# Fitting a nanobody to a bacterial BolA protein

How do you grip a surface that is only partly greasy? This site on a bacterial BolA family transcriptional regulator spans helices, loops and a strand, mixing nonpolar side chains with histidine, glutamine, lysine and arginine. A binder has to cover the nonpolar patches without leaving polar groups buried and unpaired.

Target sequence: MMATPATVAQLIRDAFECESVEVEDLTGTQNHYGVTVVSAAFQGKSAVERHQMVYRALGELMKEEVHALTINPKLP

Starting nanobody (VHH) sequence: QVQLVETGGGLVQPGGSLRLSCTASGFTFSVYERNWVRQAPGKGLEWLSGISGDSGTPYYVDSVKGRFTISRDNAKNTLYLQMNSLQPDDTAVYFCARGLPDSPYPRTYLLYWGQGTQVTVSS

Residues are numbered sequentially along each chain, not by an antibody convention. Every structure and effect on binding here is a computed guess, presumably reasonable but not measured. Each mutant carries one substitution in the binder and is compared with the current lead, initially the starting design.

In the starting model, the binder's framework residues L45, F95 and W113 gather around the target's V48. The third complementarity-determining loop, CDR3, supplies the contacts outside this framework patch.

## The CDR3 loop

Will the target be bound less tightly after Y to G at position 105?

Prediction: No, about equally tightly, and the current lead stays.

The binder's Y105 rests against H67 in a target loop. Glycine gives up that contact, while the binder's Y109 picks up one with the target's G59. In this design, the ring at 105 appears dispensable.

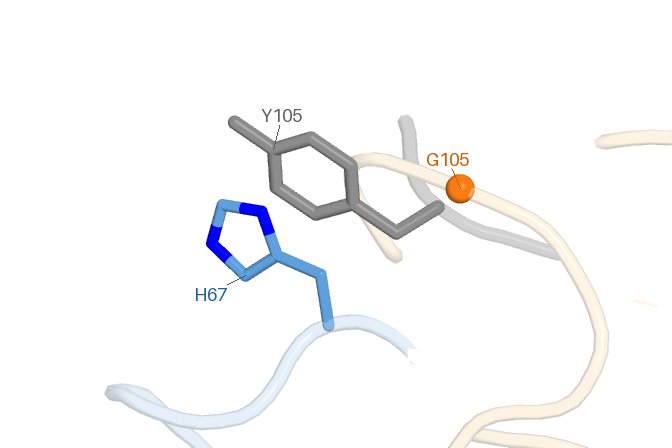
Y to G at position 105 beside the target's H67, with the old side chain in gray, the new residue in orange and the target in blue. Throughout, dashed lines are the polar contacts of just the one model drawn; the text follows the consensus of the predictions, so the two can differ.

Is L to G at position 100 bad news for binding?

Prediction: Yes, it's bad news.

The binder's L100 leans on the target's K63. Lysine has a charged tip but a hydrocarbon stem, which makes it a reasonable partner for leucine. With glycine, the model cannot place the binder reliably, perhaps because that contact is gone or the loop is floppier.

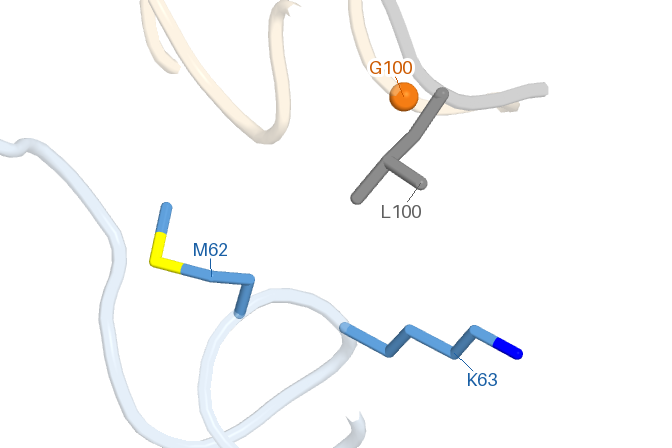
L to G at position 100, with the target's M62 and K63.

Should L to W at position 110 count as a downgrade from the current lead?

Prediction: Yes, a large downgrade.

The binder's L110 lies against Y55 on a target helix. The tryptophan mutant has no dependable binding arrangement, which suggests that its double ring is too bulky for the space.

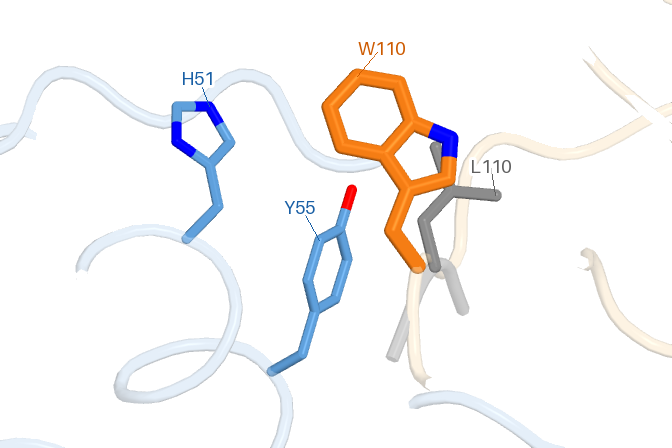
L to W at position 110, overlaid on the earlier design's pose, with the target's H51 and Y55.

Will the grip loosen after L to E at position 111?

Prediction: Yes, the target is bound less tightly.

The binder's L111 touches the target's Q52 and hydrogen-bonds to it through the backbone. Glutamate has the same backbone, yet the complex becomes uncertain. A likely cause is the cost of putting a charge where a nonpolar side chain sits.

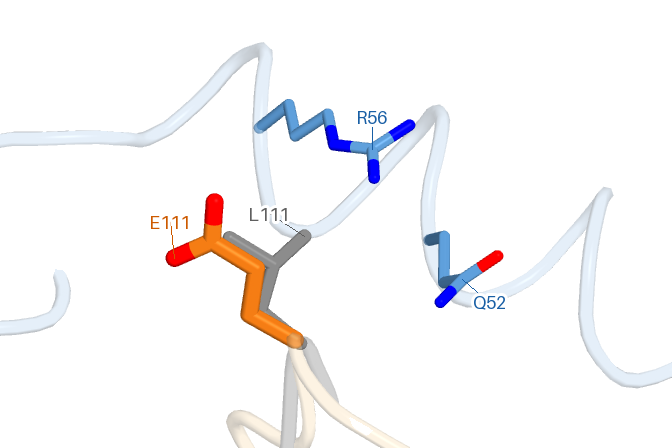
L to E at position 111, with the target's Q52 and R56.

Does L to N at position 111 spell trouble for binding?

Prediction: Yes, serious trouble.

Asparagine is neutral and close to leucine in size, but the model finds no convincing placement that preserves the contact with the target's Q52. Charge alone therefore seems an incomplete explanation, and leucine's nonpolar surface probably matters.

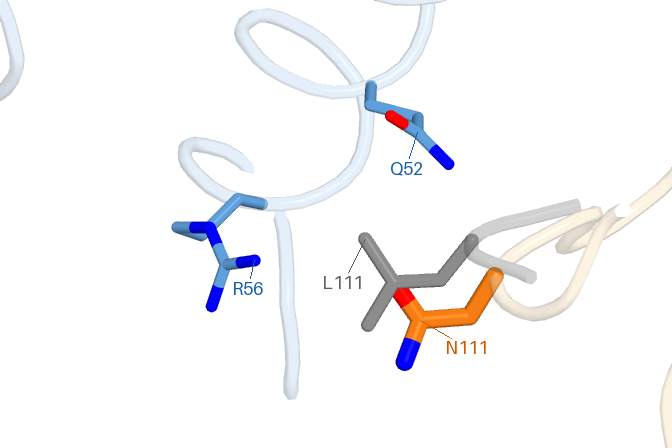
L to N at position 111, with the target's Q52 and R56.

Is L to R at position 110 a step down from the current lead?

Prediction: Yes, a long step down.

Leucine's contact with the target's Y55 gives way to an unsettled complex. Arginine is long and charged, and like tryptophan it may be a poor fit for a spot that suits a compact nonpolar group.

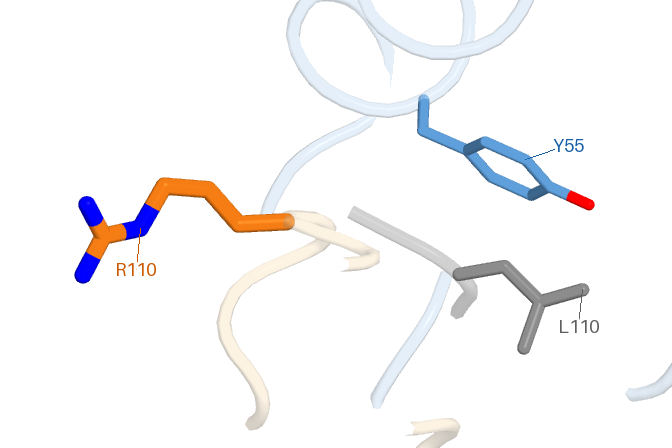
L to R at position 110, overlaid on the earlier design's pose, with the target's Y55.

Will binding weaken after Y to L at position 105?

Prediction: No, it stays about the same, and the current lead is kept.

Leucine does not hold tyrosine's contact with the target's H67. As with glycine, losing that contact appears to cost this design little.

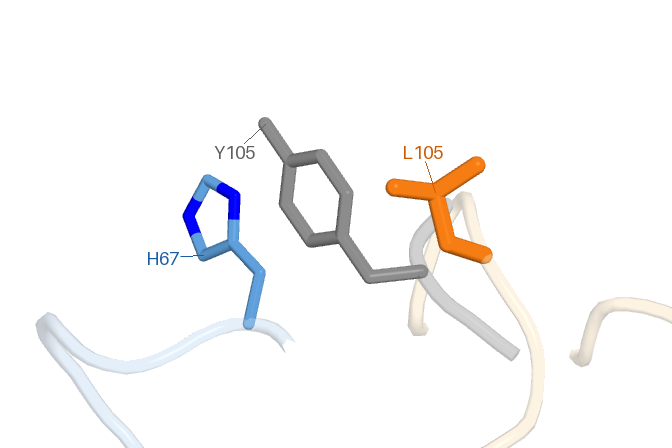
Y to L at position 105, with the target's H67.

Is Y to V at position 109 bad news for the binder?

Prediction: Yes, very bad news.

The binder's Y109 spreads across the target's Y55, M62 and K63. Valine is nonpolar but probably too short to span that surface, and the model no longer settles on a binding position.

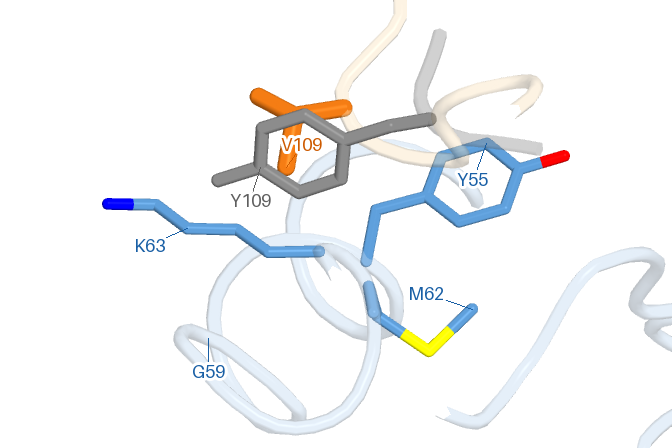
Y to V at position 109, with the target's Y55, G59, M62 and K63.

## The CDR1 loop

Should E to A at position 33 be considered a downgrade?

Prediction: No, an upgrade. This mutant becomes the current lead.

Neither residue makes lasting contact with the target, although the binder's Y109 now reaches the target's G59. That contact also appears with glycine at 105, without benefit, so it hardly explains the gain. Removing a charge may help indirectly, through the binder's own shape.

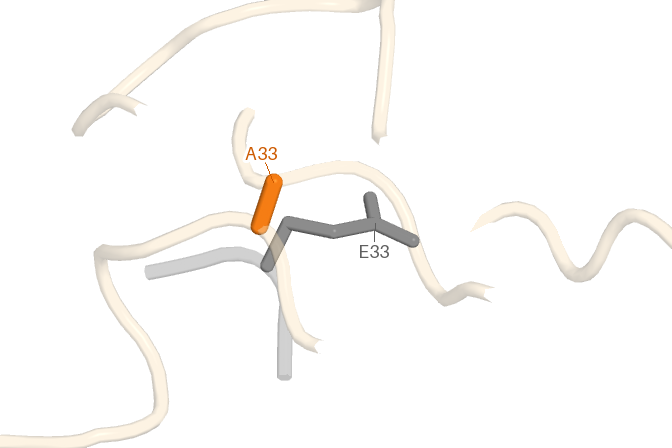
E to A at position 33, with no target residue close enough to draw.

Will the target be held less tightly after V to S at position 31?

Prediction: No, more tightly. S31 joins A33 in the current lead.

Position 31 has no steady partner on the target before or after, and the binder's T108 and Y109 lose contact with the target's M62. Serine may suit a water-exposed loop better than valine, but the contacts do not account for the improvement.

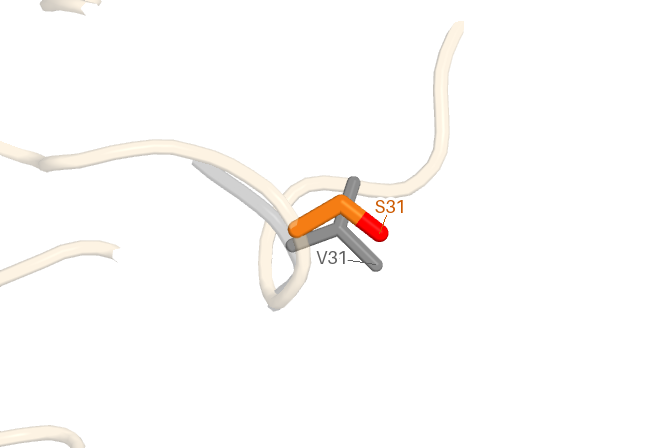
V to S at position 31, with no target residue close enough to draw.

Is R to M at position 34 bad news for binding?

Prediction: No, it's very good news. M34 is carried forward with S31 and A33.

Neither arginine nor methionine engages the target, but CDR3's contacts change. The binder's T108 gains a hydrogen bond to the backbone of the target's V66. The binder's Y109 trades the target's Y55 for L58 and hydrogen-bonds to the backbone of G59.

In nanobodies, this CDR1 position usually points into the core, where methionine is more comfortable than a charged arginine. A better-packed core may be presenting CDR3 more favorably.

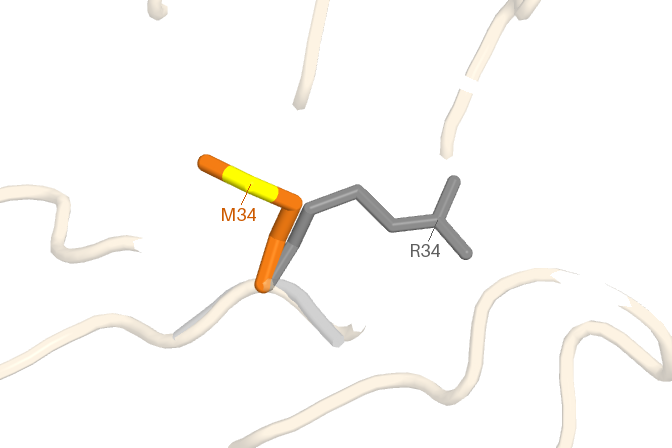
R to M at position 34, with no target residue close enough to draw.

## Around the target's H67

Is Y to Q at position 105 a downgrade from the current lead?

Prediction: Yes, a steep one.

Glutamine still touches the target's H67, but neighboring hydrogen bonds disappear. The binder's R107 loses those it makes in the current lead to the target's L69 backbone and T70, and the binder's T108 loses its bond to V66. The binder's Y109 returns to the target's Y55.

The ring may now brace a loop arrangement that the starting design lacks, which would fit the earlier tolerance of glycine and leucine. Both the background and the replacements differ, however, so this remains an inference.

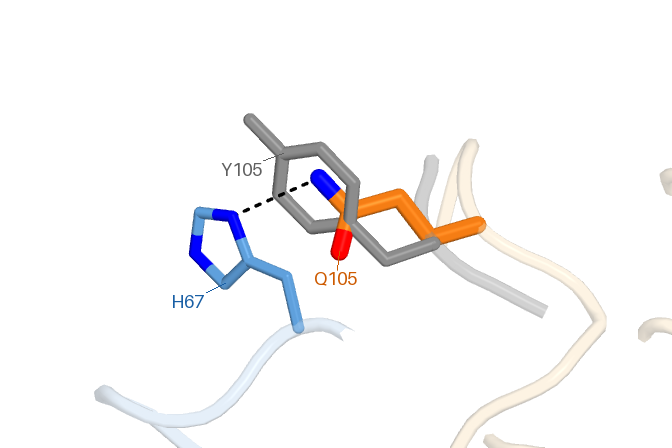
Y to Q at position 105, with the target's H67.

Will the target be bound less tightly after Y to H at position 105?

Prediction: Yes, far less tightly.

Histidine keeps the contact with the target's H67 and even adds a hydrogen bond to it. Meanwhile, the binder's Y109 loses the target's L58 and its hydrogen bonds to the backbone of G59 and K63. The local gain seems outweighed by losses farther along the loop.

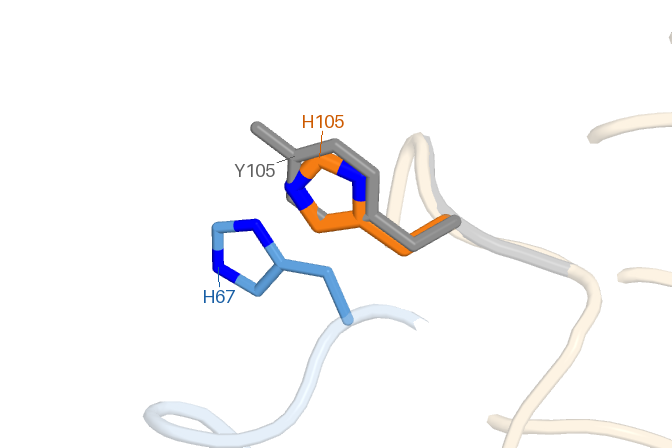
Y to H at position 105, with the target's H67.

## Along the target's helical face

Does Y to I at position 109 spell trouble for binding?

Prediction: Yes, a great deal of trouble.

In the current lead, Y109 nestles among the target's L58, G59, M62 and K63, hydrogen-bonding to the backbone of G59 and K63. Isoleucine retains only the L58 contact. Like valine, it lacks both tyrosine's reach and its hydroxyl, which probably explains the loss.

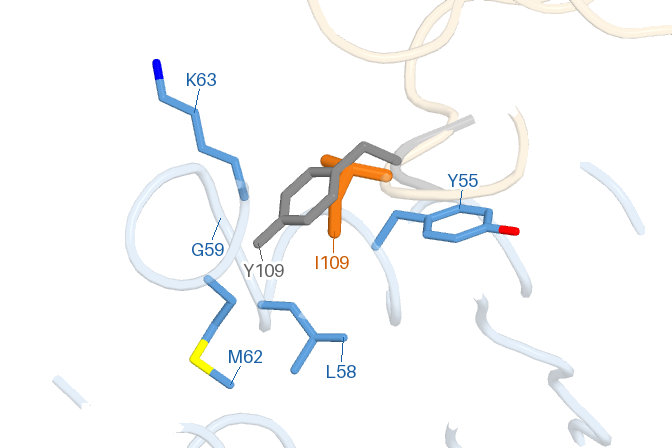
Y to I at position 109, with the target's Y55, L58, G59, M62 and K63.

Should L to G at position 111 count as a downgrade?

Prediction: Yes, a major downgrade.

The binder's L111 now lies against the target's Y55 and R56 while keeping its backbone hydrogen bond to Q52. Glycine removes the side chain and leaves the binder's placement in doubt, again suggesting that a backbone alone is not enough.

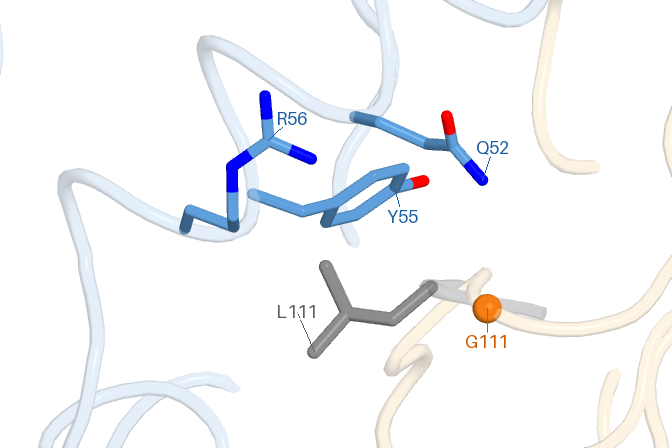
L to G at position 111, with the target's Q52, Y55 and R56.

Will binding weaken after Y to W at position 109?

Prediction: Yes, greatly.

Tryptophan covers the target's Y55, L58, G59 and K63, but misses M62 and does not reproduce tyrosine's hydrogen bonds to the target backbone. A larger aromatic surface apparently cannot replace a ring tipped with a well-placed hydroxyl.

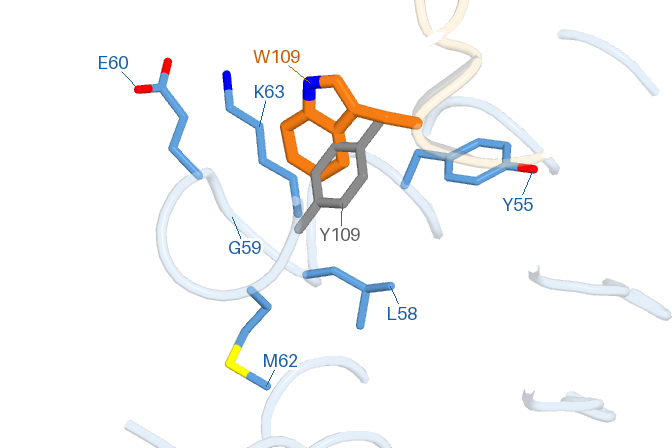
Y to W at position 109, with the target's Y55, L58, G59, E60, M62 and K63.

Is L to F at position 111 bad news for the binder?

Prediction: Yes, very bad news.

Phenylalanine keeps the backbone hydrogen bond to the target's Q52 and touches Q52 and R56, but not Y55. The binder's Y109 shifts onto the target's Y55, losing L58 and G59, including the hydrogen bond to G59. Position 111 seems to need leucine's shape as well as its greasiness.

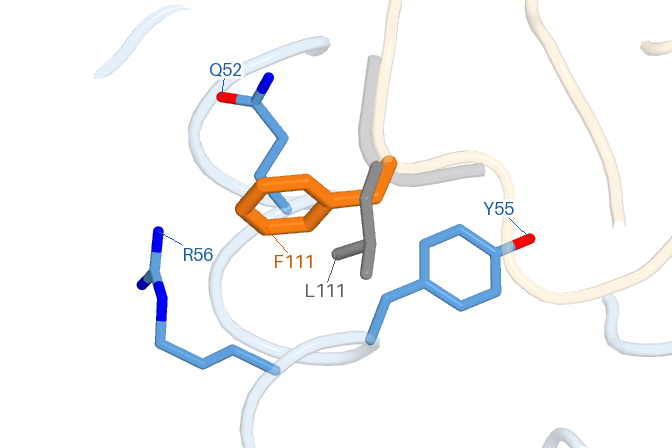
L to F at position 111, with the target's Q52, Y55 and R56.

Is L to F at position 110 a step down from the current lead?

Prediction: Yes, a big step down.

Phenylalanine still meets the target's Y55, but the loop changes partners. The binder's R107 leaves the target strand at A68, L69 and T70 and hydrogen-bonds to the backbone of K63 and E64. The binder's T108 gains a backbone-to-backbone bond with the target's H67. The extra bulk plausibly displaces the loop, and the new bonds do not appear to compensate.

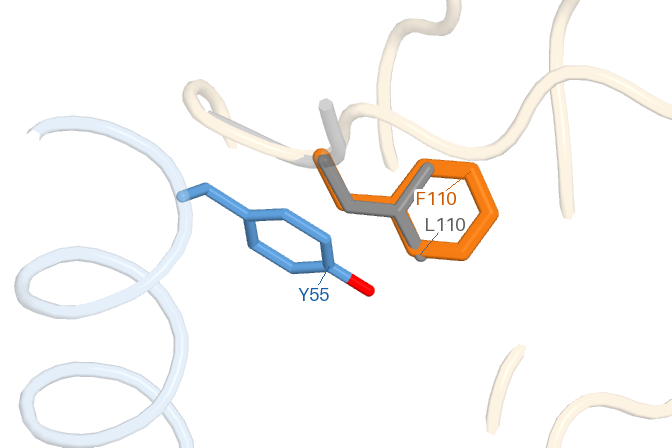
L to F at position 110, with the target's Y55.

## The whole interface

The best design overall combines V to S at position 31, E to A at position 33 and R to M at position 34. It is predicted to bind far better than the start, and its interface is modelled with confidence.

Final sequence: QVQLVETGGGLVQPGGSLRLSCTASGFTFSSYAMNWVRQAPGKGLEWLSGISGDSGTPYYVDSVKGRFTISRDNAKNTLYLQMNSLQPDDTAVYFCARGLPDSPYPRTYLLYWGQGTQVTVSS

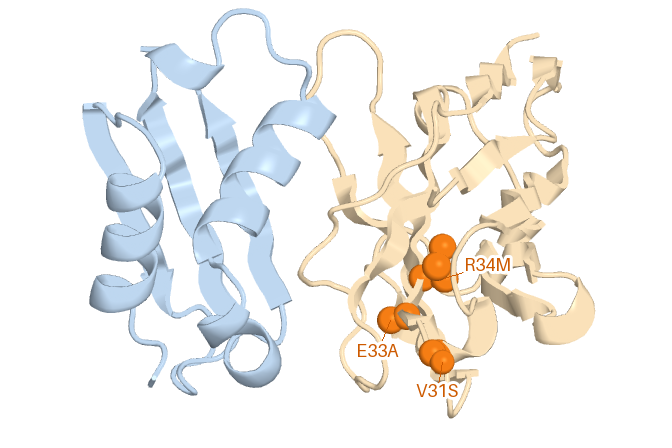
The final complex, with the target in pale blue, the binder in pale orange and the side chains that differ from the start as orange spheres.

## What this target wants from a binder

The predictions favor a CDR3 that combines closely fitted nonpolar contacts with hydrogen bonds to the target's backbone. Tyrosine at 109 supplies both. Leucine is favored at 100 against the target's K63, at 110 against Y55, and at 111 against Y55 and R56. Tyrosine at 105, beside the target's H67, looks replaceable in the starting design but is strongly preferred over glutamine or histidine in the final one.

The binder's R107 and T108 fasten the loop to the target's V66 to T70 stretch, while its L45, F95 and W113 cover the region around V48. These positions are never varied, so their importance rests on modelled contacts alone.

Behind the interface, the predictions favor small residues at 31 and 33 and methionine at 34, although none makes steady contact with the target. They argue against glycine at 100 or 111, polar or charged replacements at 110 and 111, and aromatic rings in place of either of those leucines. At 109, they disfavor both shorter and larger side chains that give up tyrosine's hydroxyl.